Designing a helical minibinder against a Pseudomonadota lysozyme

One leucine on the surface of this Pseudomonadota lysozyme is touched by both helices of the 67-residue starting minibinder. All structures and binding effects described here are computed, with nothing measured.

Target sequence: MSESIRIATPLTKLSEGLRLRSYVCPAGKLTIGYGHTGYDVTPGLTITQERADALLEADLAKALAGVRKYVHVPLTAQQEAALVDFVFNLGAERLRTSTLLRLLNSGNYASVSTQLPRWVYGEVNGKAKRLPGLIVRRRANVAMWETRS

Starting binder: DDDDDDDDLEAARQAALIMARAFARALRAVEEDADDDDEFTEDDRERMRQPREYVDKLIRDLRRRLR

Co-folded model of the target and the binder:
């Protein structure tokens, strides 16, 4: 297991919460575990804690692959972990097209701390709304980003 | 070697503690804003209860292991 995945895991668990029985998320997707979606999630599915942890590790590995695909400058394990949680939450495409990524790849590491707080909106009843869970999560991402190795 | 693994684990725990404290501070700040402003619904407030309990436990567990 990658060190950045080990570091990201507590934050992702805190932020996603745990559901051992499948449910339909607001986007209309069957979801289980720690925010896991996919064709392997069926109505009425239940899983163990151990399976939820395995799904999370695999999903974080996918997020890590996205980070490494697009970030072209060196990262500490803590910095990588912050972006792993960001990509897990928001997707690799949002990282790819972000001002955050452009500035980071130009060597501006400090700008990541000012860019992360912008990513706090979700859709509620067709409107963009600042979500308290995302505000909290982004502040935790910043703290993780700024951690000295 | 085992010393390298111990250093990595200690560093991971320190990073997690810094993150958890920031998470807890952000929770308190958001909850205070919700009390003064109707921006957040009762569903929003209820969703914050479990993370609060979990992060408090995480901080206690991390502090114990880092000593």
């Amino acid at each position: 297991m990658s060190e950045s995945i080990r570091i990201a895991t507590p934050l992702t668990k805190l932020s996603e919460g745990l559901r051992l029985r499948s449910y339909v998320c607001p986007a209309g997707k069957l979801t289980i575990g720690y925010g896991h979606t996919g064709y392997d999630v069926t109505p009425g599915l239940t899983i163990t804690q151990e399976r939820a942890d395995a799904l999370l590790e695999a999903d974080l590995a996918k997020a890590l692959a996205g980070v490494r695909k697009y970030v072209h400058v060196p990262l500490t394990a803590q910095q990588e972990a912050a972006l792993v949680d960001f990509v897990f939450n928001l997707g690799a495409e949002r990282l790819r097209t972000s001002t955050l990524l452009r500035l980071l790849n130009s060597g501006n590491y400090a700008s990541v701390s000012t860019q992360l707080p912008r990513w706090v909106y979700g859709e509620v009843n067709g409107k963009a709304k600042r979500l308290p869970g995302l505000i909290v999560r982004r502040r935790a991402n910043v703290a993780m980003w700024e951690t000295r190795s | 070697d085992d010393d390298d693994d111990d250093d990595d684990l200690e560093a991971a725990r320190q990073a997690a503690l810094i993150m958890a404290r920031a998470f807890a501070r952000a929770l308190r700040a958001v909850e205070e804003d919700a009390d003064d402003d109707d921006e957040f619904t009762e569903d929003d407030r209820e969703r914050m209860r479990q993370p609060r309990e979990y992060v408090d436990k995480l901080i206690r567990d991390l502090r114990r292991r880092l000593r």

That leucine is target Leu14. The binder's first helix also covers target Pro10, Leu11, Val136 and Ala140, while its loop and second helix reach target Lys129, Arg130 and Pro132. Each step edits the working design, meaning the best binder so far. Residues belong to the binder unless labelled as the target's.

1. The A26L, E39K variant's affinity probably sinks far below that of the working design, and no reliable pose emerges. Ala26 in the first helix sits against target Val136 and Arg139, where leucine may be too bulky. In the loop, lysine replaces Glu39's salt bridge to target Arg130 with a like charge. Either could be responsible.

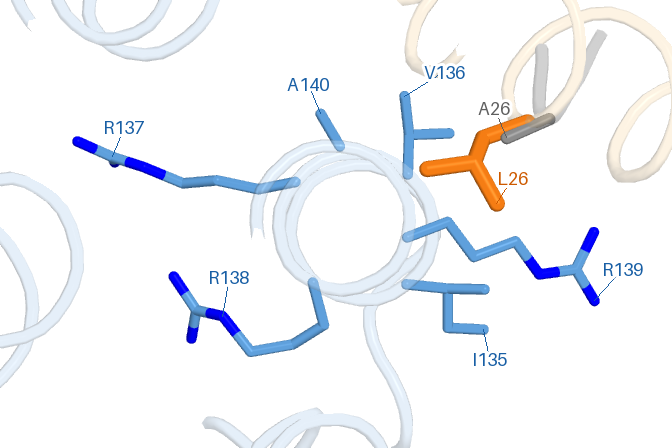
A26L overlaid on the earlier pose near target Val136 and Arg139, with the old side chain gray, the new one orange and target residues blue. The close-ups each come from a single predicted structure, whose polar contacts are dashed; some don't hold up in repeat predictions, and the text doesn't count them.

2. A15L with F40L vs. the working design: predicted to be much weaker. Ala15 in the first helix only grazes target Ile7, Gln78 and Thr147, and Phe40 in the loop rests on target Pro132. Both replacements are hydrophobic, but without a dependable complex their fit cannot be judged.

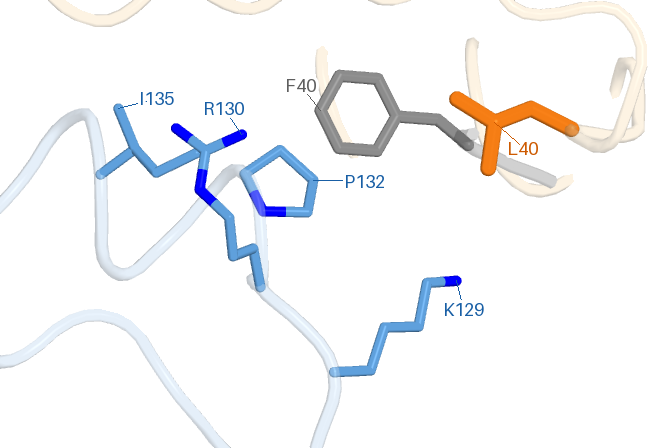
F40L overlaid on the earlier pose, near target Arg130 and Pro132.

3. On the matter of F23E and D44Y, predicted binding suffers badly, leaving no trustworthy pose. Phe23 in the first helix contacts target Leu11, Leu14, Val136 and Ala140, an oily patch where a carboxylate should be costly to bury. In the second helix, tyrosine cannot keep Asp44's salt bridge to target Lys129.

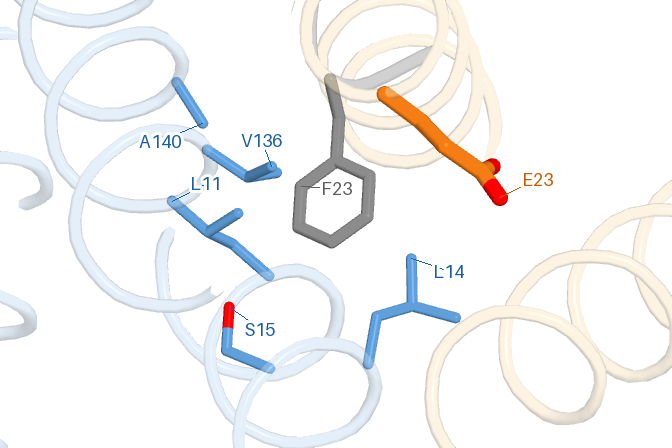
F23E among target Leu11, Leu14, Val136 and Ala140.

4. With A11V and M48L, affinity probably falls below the working design's. Position 11 in the first helix makes no consistent contact either way, and Leu48 in the second touches target Pro132 as methionine did. Met19 loses its contact with target Ala140, hinting at a small shift, but the edited sites offer no clear explanation.

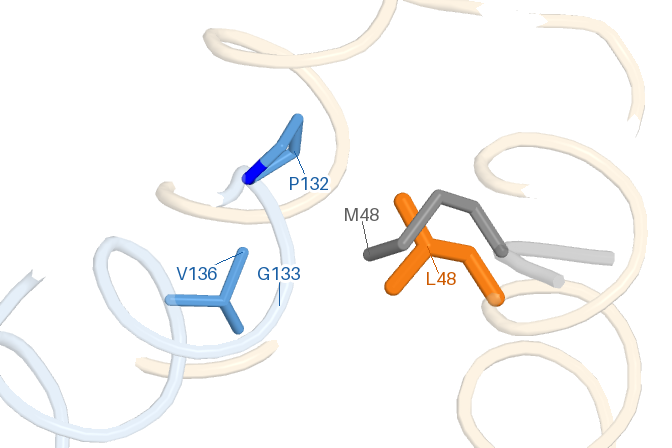
M48L beside target Pro132, Gly133 and Val136.

5. I18P, E39D, F40Y and P51Y vs. the working design: far weaker in the model, with no settled pose. Ile18 only brushes target Ala143 and Thr147, but proline there could disrupt the first helix. The loop edits alter the side chains facing target Arg130 and Pro132, and tyrosine adds bulk near target Leu14. The proline is a plausible but unproven culprit.

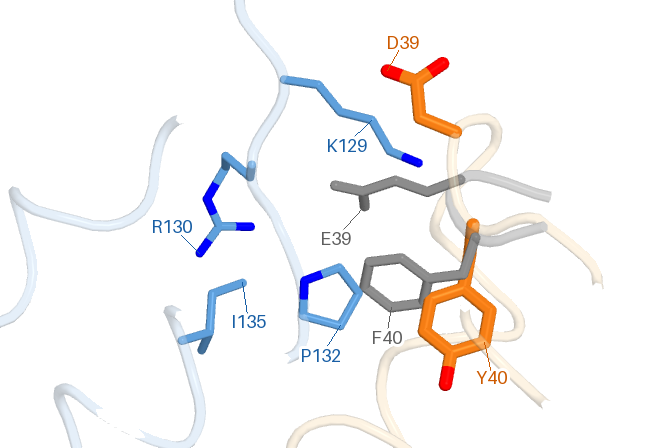
F40Y and E39D near target Lys129, Arg130 and Pro132.

6. For D44W with V55F, computed binding deteriorates sharply and the placement becomes uncertain. Tryptophan removes the charge that pairs with target Lys129, while phenylalanine enlarges a side chain already resting on target Leu14. Two new rings on the second helix may be more than this face can accommodate.

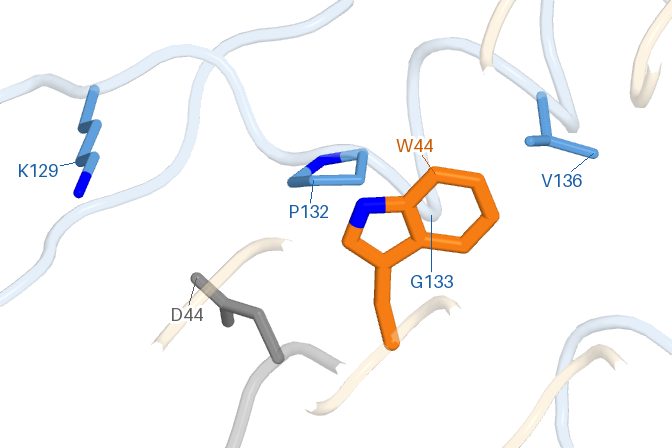
D44W near target Lys129 and Pro132.

7. The F40I, Y54S variant's affinity probably rises above the working design's. Ile40 only skims target Pro132, where phenylalanine made firmer contact, and position 54 in the second helix stays marginal to target Leu14. The contacts don't explain the gain, though evidently neither aromatic ring is required. Both edits carry forward.

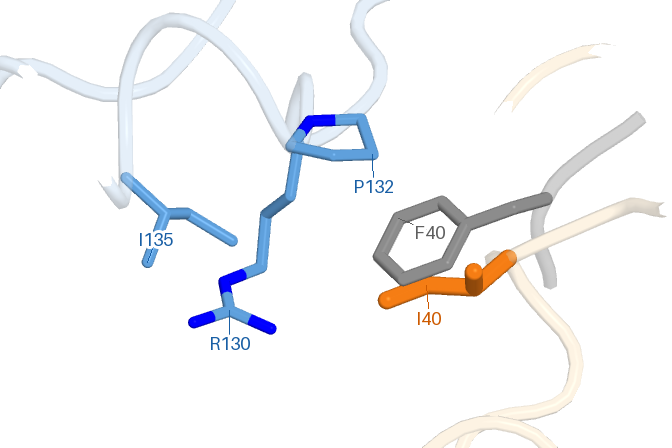
F40I beside target Arg130, Pro132 and Ile135.

8. D44E and L58I vs. the working design: predicted weaker. Glu44 keeps the salt bridge to target Lys129 but loses aspartate's contact with target Pro132. Further along the second helix, Ile58 still meets target Leu14. Charge and hydrophobicity are preserved, so the cost may lie in side-chain length or branching.

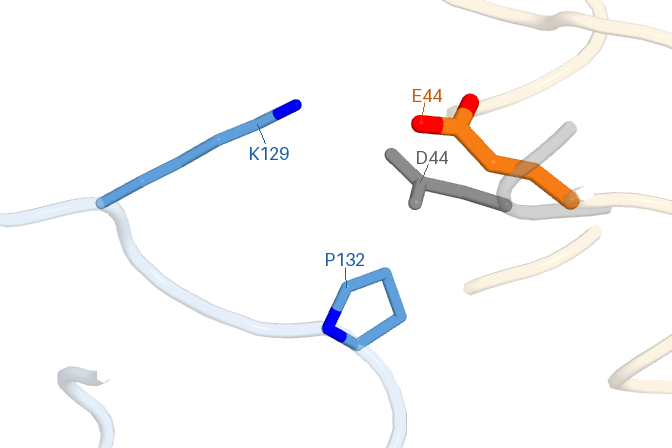
D44E with target Lys129 and Pro132.

9. As for F23L with A26R, modelled binding suffers heavily and no convincing complex forms. Leucine offers the patch around target Leu11 and Val136 less surface than Phe23 does. Arginine puts a long, positive side chain where alanine sat against target Arg139. Poorer filling and repulsion could both contribute.

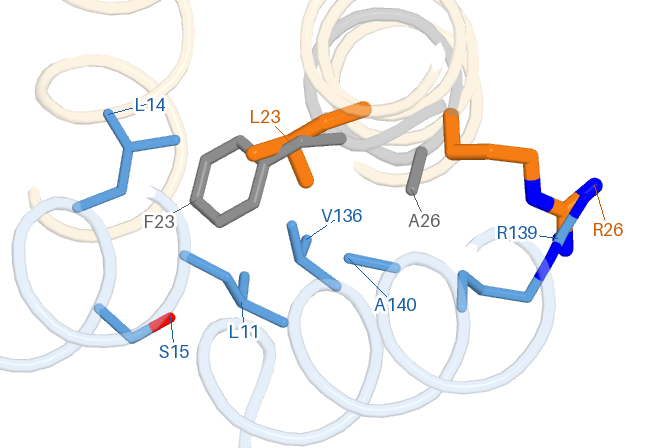
F23L and A26R overlaid on the earlier pose, near target Leu14, Val136 and Arg139.

10. With V30I, E32A, M48V and R63E, affinity probably drops far below the working design's, and the pose is unreliable. Val30 in the first helix touches target Pro132 and Ile135, so isoleucine might crowd them. Met48 now only grazes target Pro132, and Glu32 and Arg63 have no regular target partner. Changes within the binder's own fold could matter too.

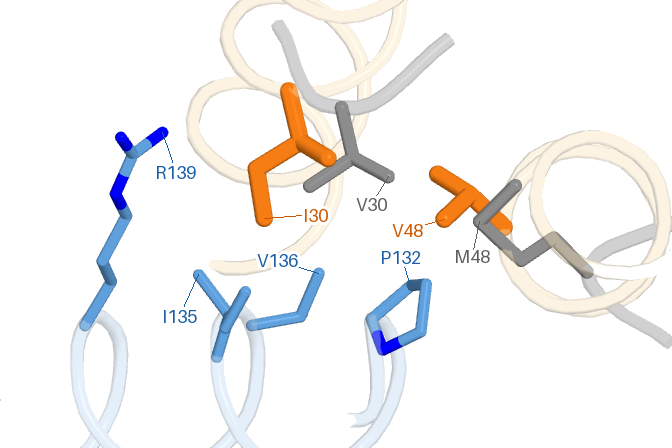
V30I and M48V near target Pro132, Ile135 and Val136.

11. A12P, A16L, S54A and V55I vs. the working design: computed to be much weaker. Position 12 trades target Arg6 for target Glu3 and Ile7, and Leu16 adds target Ile7 to alanine's contact with target Pro10. Positions 54 and 55 keep their relationship to target Leu14. Meanwhile Met19 loses target Pro10 and Leu58 gains it. Proline or the bulkier leucine may be displacing the first helix.

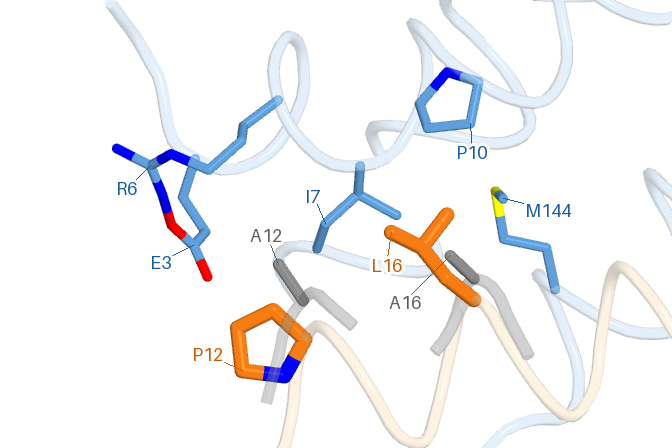
A16L and A12P near target Glu3, Arg6, Ile7 and Pro10.

12. On F23I with L58I, predicted binding falls steeply, with no credible pose. Isoleucine at 58 still allowed a complex in step 8, which directs suspicion toward position 23. A short, branched side chain probably cannot span target Leu11, Leu14, Val136 and Ala140 as the ring does.

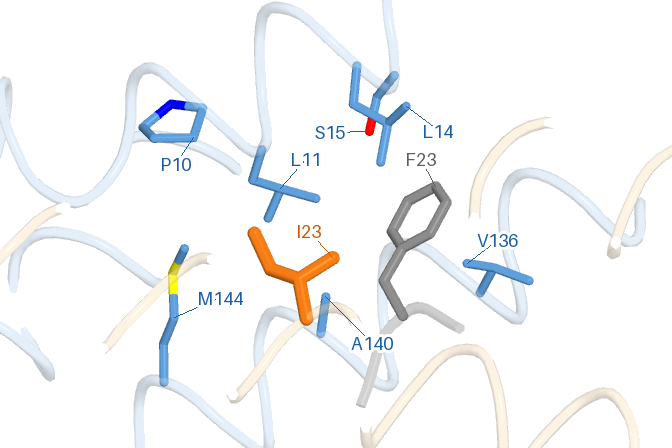
F23I facing target Leu11, Leu14, Val136 and Ala140.

13. The M19I, E39D, P51K, R65M variant likely binds far more weakly than the working design. Met19 in the first helix reaches target Pro10, Leu11, Leu14, Ala140 and Met144, whereas isoleucine retains only the last. Lys51 gains hydrogen bonding to the backbone of target Leu14 and Ser15. Position 39 stays marginal to target Lys129, and 65 has no stable contact. Lost packing may contribute, but no edit is isolated.

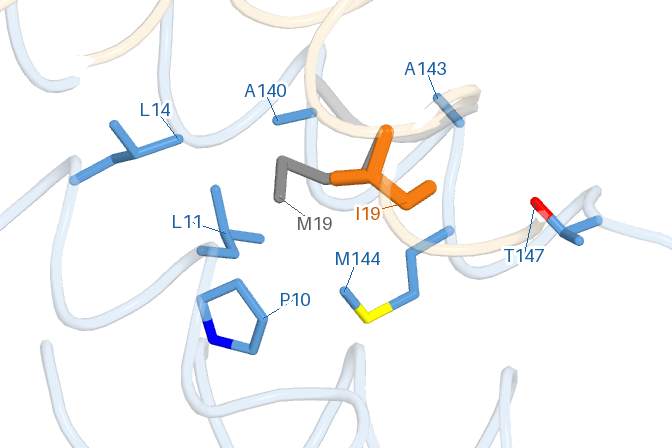
M19I among target Pro10, Leu11, Leu14, Ala140 and Met144.

14. A16S and F23L vs. the working design: much weaker by prediction, with the docking unresolved. Serine makes the side chain against target Pro10 polar and less helix-friendly. Leucine again replaces the ring over target Leu11 and Val136, the edit shared with step 9.

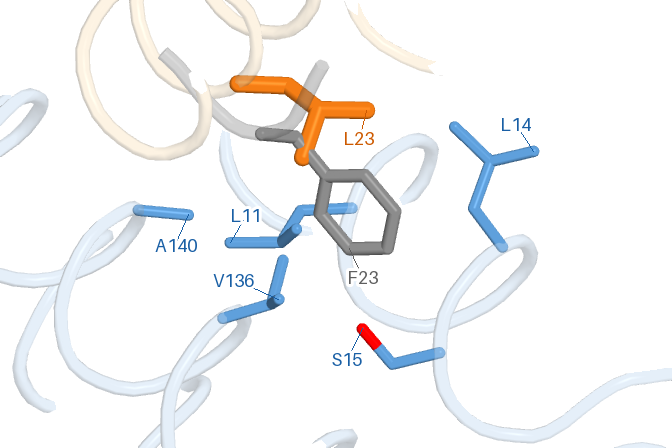
F23L with target Leu11, Leu14, Val136 and Ala140.

15. In the case of A11F with A15V, predicted binding improves. Ala11 had no lasting contact, but phenylalanine reaches target Ile7, Gln78 and Ser149. One helical turn along, Val15 firms up alanine's glancing contacts with target Ile7 and Gln78. Together they seem to extend the buried surface, although the similar hydrophobic edits in steps 2 and 4 suggest that shape or accompanying edits matter. Both are kept.

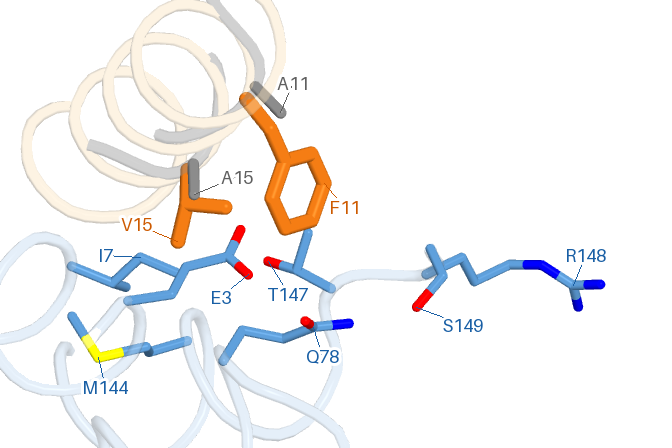
A11F and A15V near target Ile7, Gln78 and Ser149.

16. The M19A, A20V variant's affinity probably lands far below the working design's. Ala19 keeps target Met144 but gives up target Pro10, Leu11, Leu14 and Ala140. Next door, Val20 makes a new contact with target Leu14. Val15, Phe23 and Leu58 pick up target Thr147, Ser15 and Pro10 respectively, suggesting that the binder settles differently without recouping the loss.

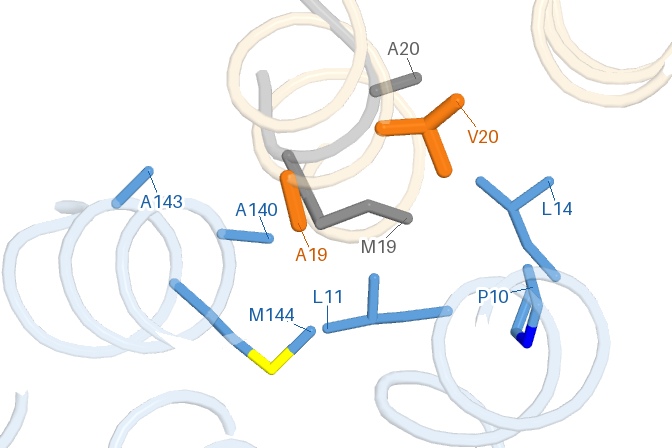
M19A and A20V near target Leu11, Leu14 and Met144.

17. D8E, L9I, M19A and P51Y vs. the working design: predicted stronger. Ala19 only brushes target Ala140, Ala143 and Met144. However, Tyr51 lies against target Ser15 and Gly133 and hydrogen-bonds to the Ser15 backbone, where proline had no steady contact. Early in the first helix, Ile9 engages target Arg6 more fully, while Glu8 remains near the like-charged target Glu3. Ala12 gains target Ile7, Val15 gains target Met144, and Asp44 regains its salt bridge to target Lys129. These additions may offset losing methionine. M19A and P51Y each appeared in a losing variant, so credit belongs to the combination, and all four carry forward.

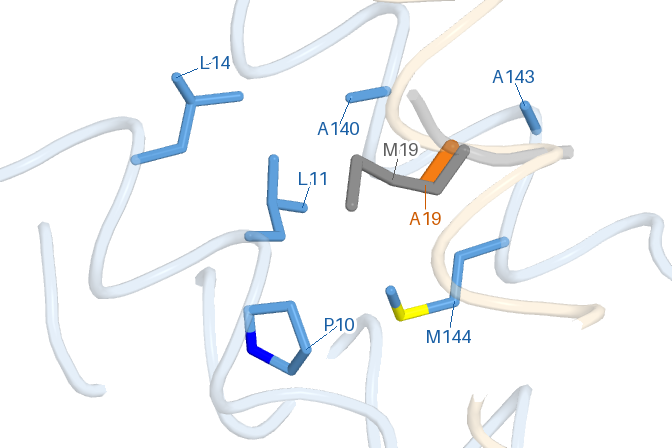
M19A near target Ala140, Ala143 and Met144.

18. With A16Y and F23L, expected binding suffers greatly and no pose is dependable. Tyrosine may crowd target Pro10, which alanine already touches. Leucine replaces a ring that now contacts target Arg137 as well as Leu11, Leu14, Val136 and Ala140.

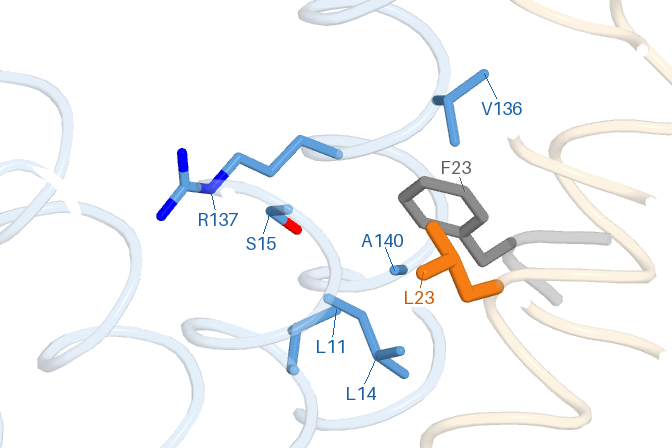
F23L among target Leu11, Leu14, Val136, Arg137 and Ala140.

The best design overall comes from step 17 and carries D8E, L9I, A11F, A15V, M19A, F40I, P51Y and Y54S. It is predicted to bind far better than the start, with a confidently modelled interface.

Final binder: DDDDDDDEIEFARQVALIAARAFARALRAVEEDADDDDEITEDDRERMRQYRESVDKLIRDLRRRLR

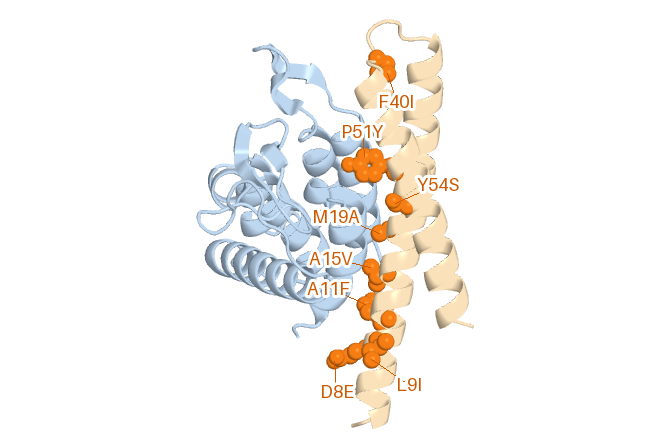
The final complex, with the target pale blue, the binder pale orange and side chains that differ from the start as orange spheres.

For this target, the predictions favor a hydrophobic helical face centred on Phe23, over target Leu11, Leu14, Val136 and Ala140. Every variant replacing that ring loses its pose, though each also carries another edit. Around it, they favor alanine at 16 and 26, against target Pro10 and Val136, and modest aliphatic side chains at 27 and 30, toward target Val136 and Pro132. Val55 and Leu58 cover target Leu14 from the second helix.

At the edges, the favored features are Phe11 with Val15 at target Ile7 and Gln78, Ile9 at target Arg6, Tyr51 at target Ser15, and Asp44 opposite target Lys129. Alanine can replace Met19, but has succeeded only alongside the other step 17 edits. With the caution that all edits came in groups, the predictions argue against new prolines in the first helix, bulk at 16 or 26, aromatics at 44, positive charge beside the target's arginines, and a charged or smaller side chain at 23.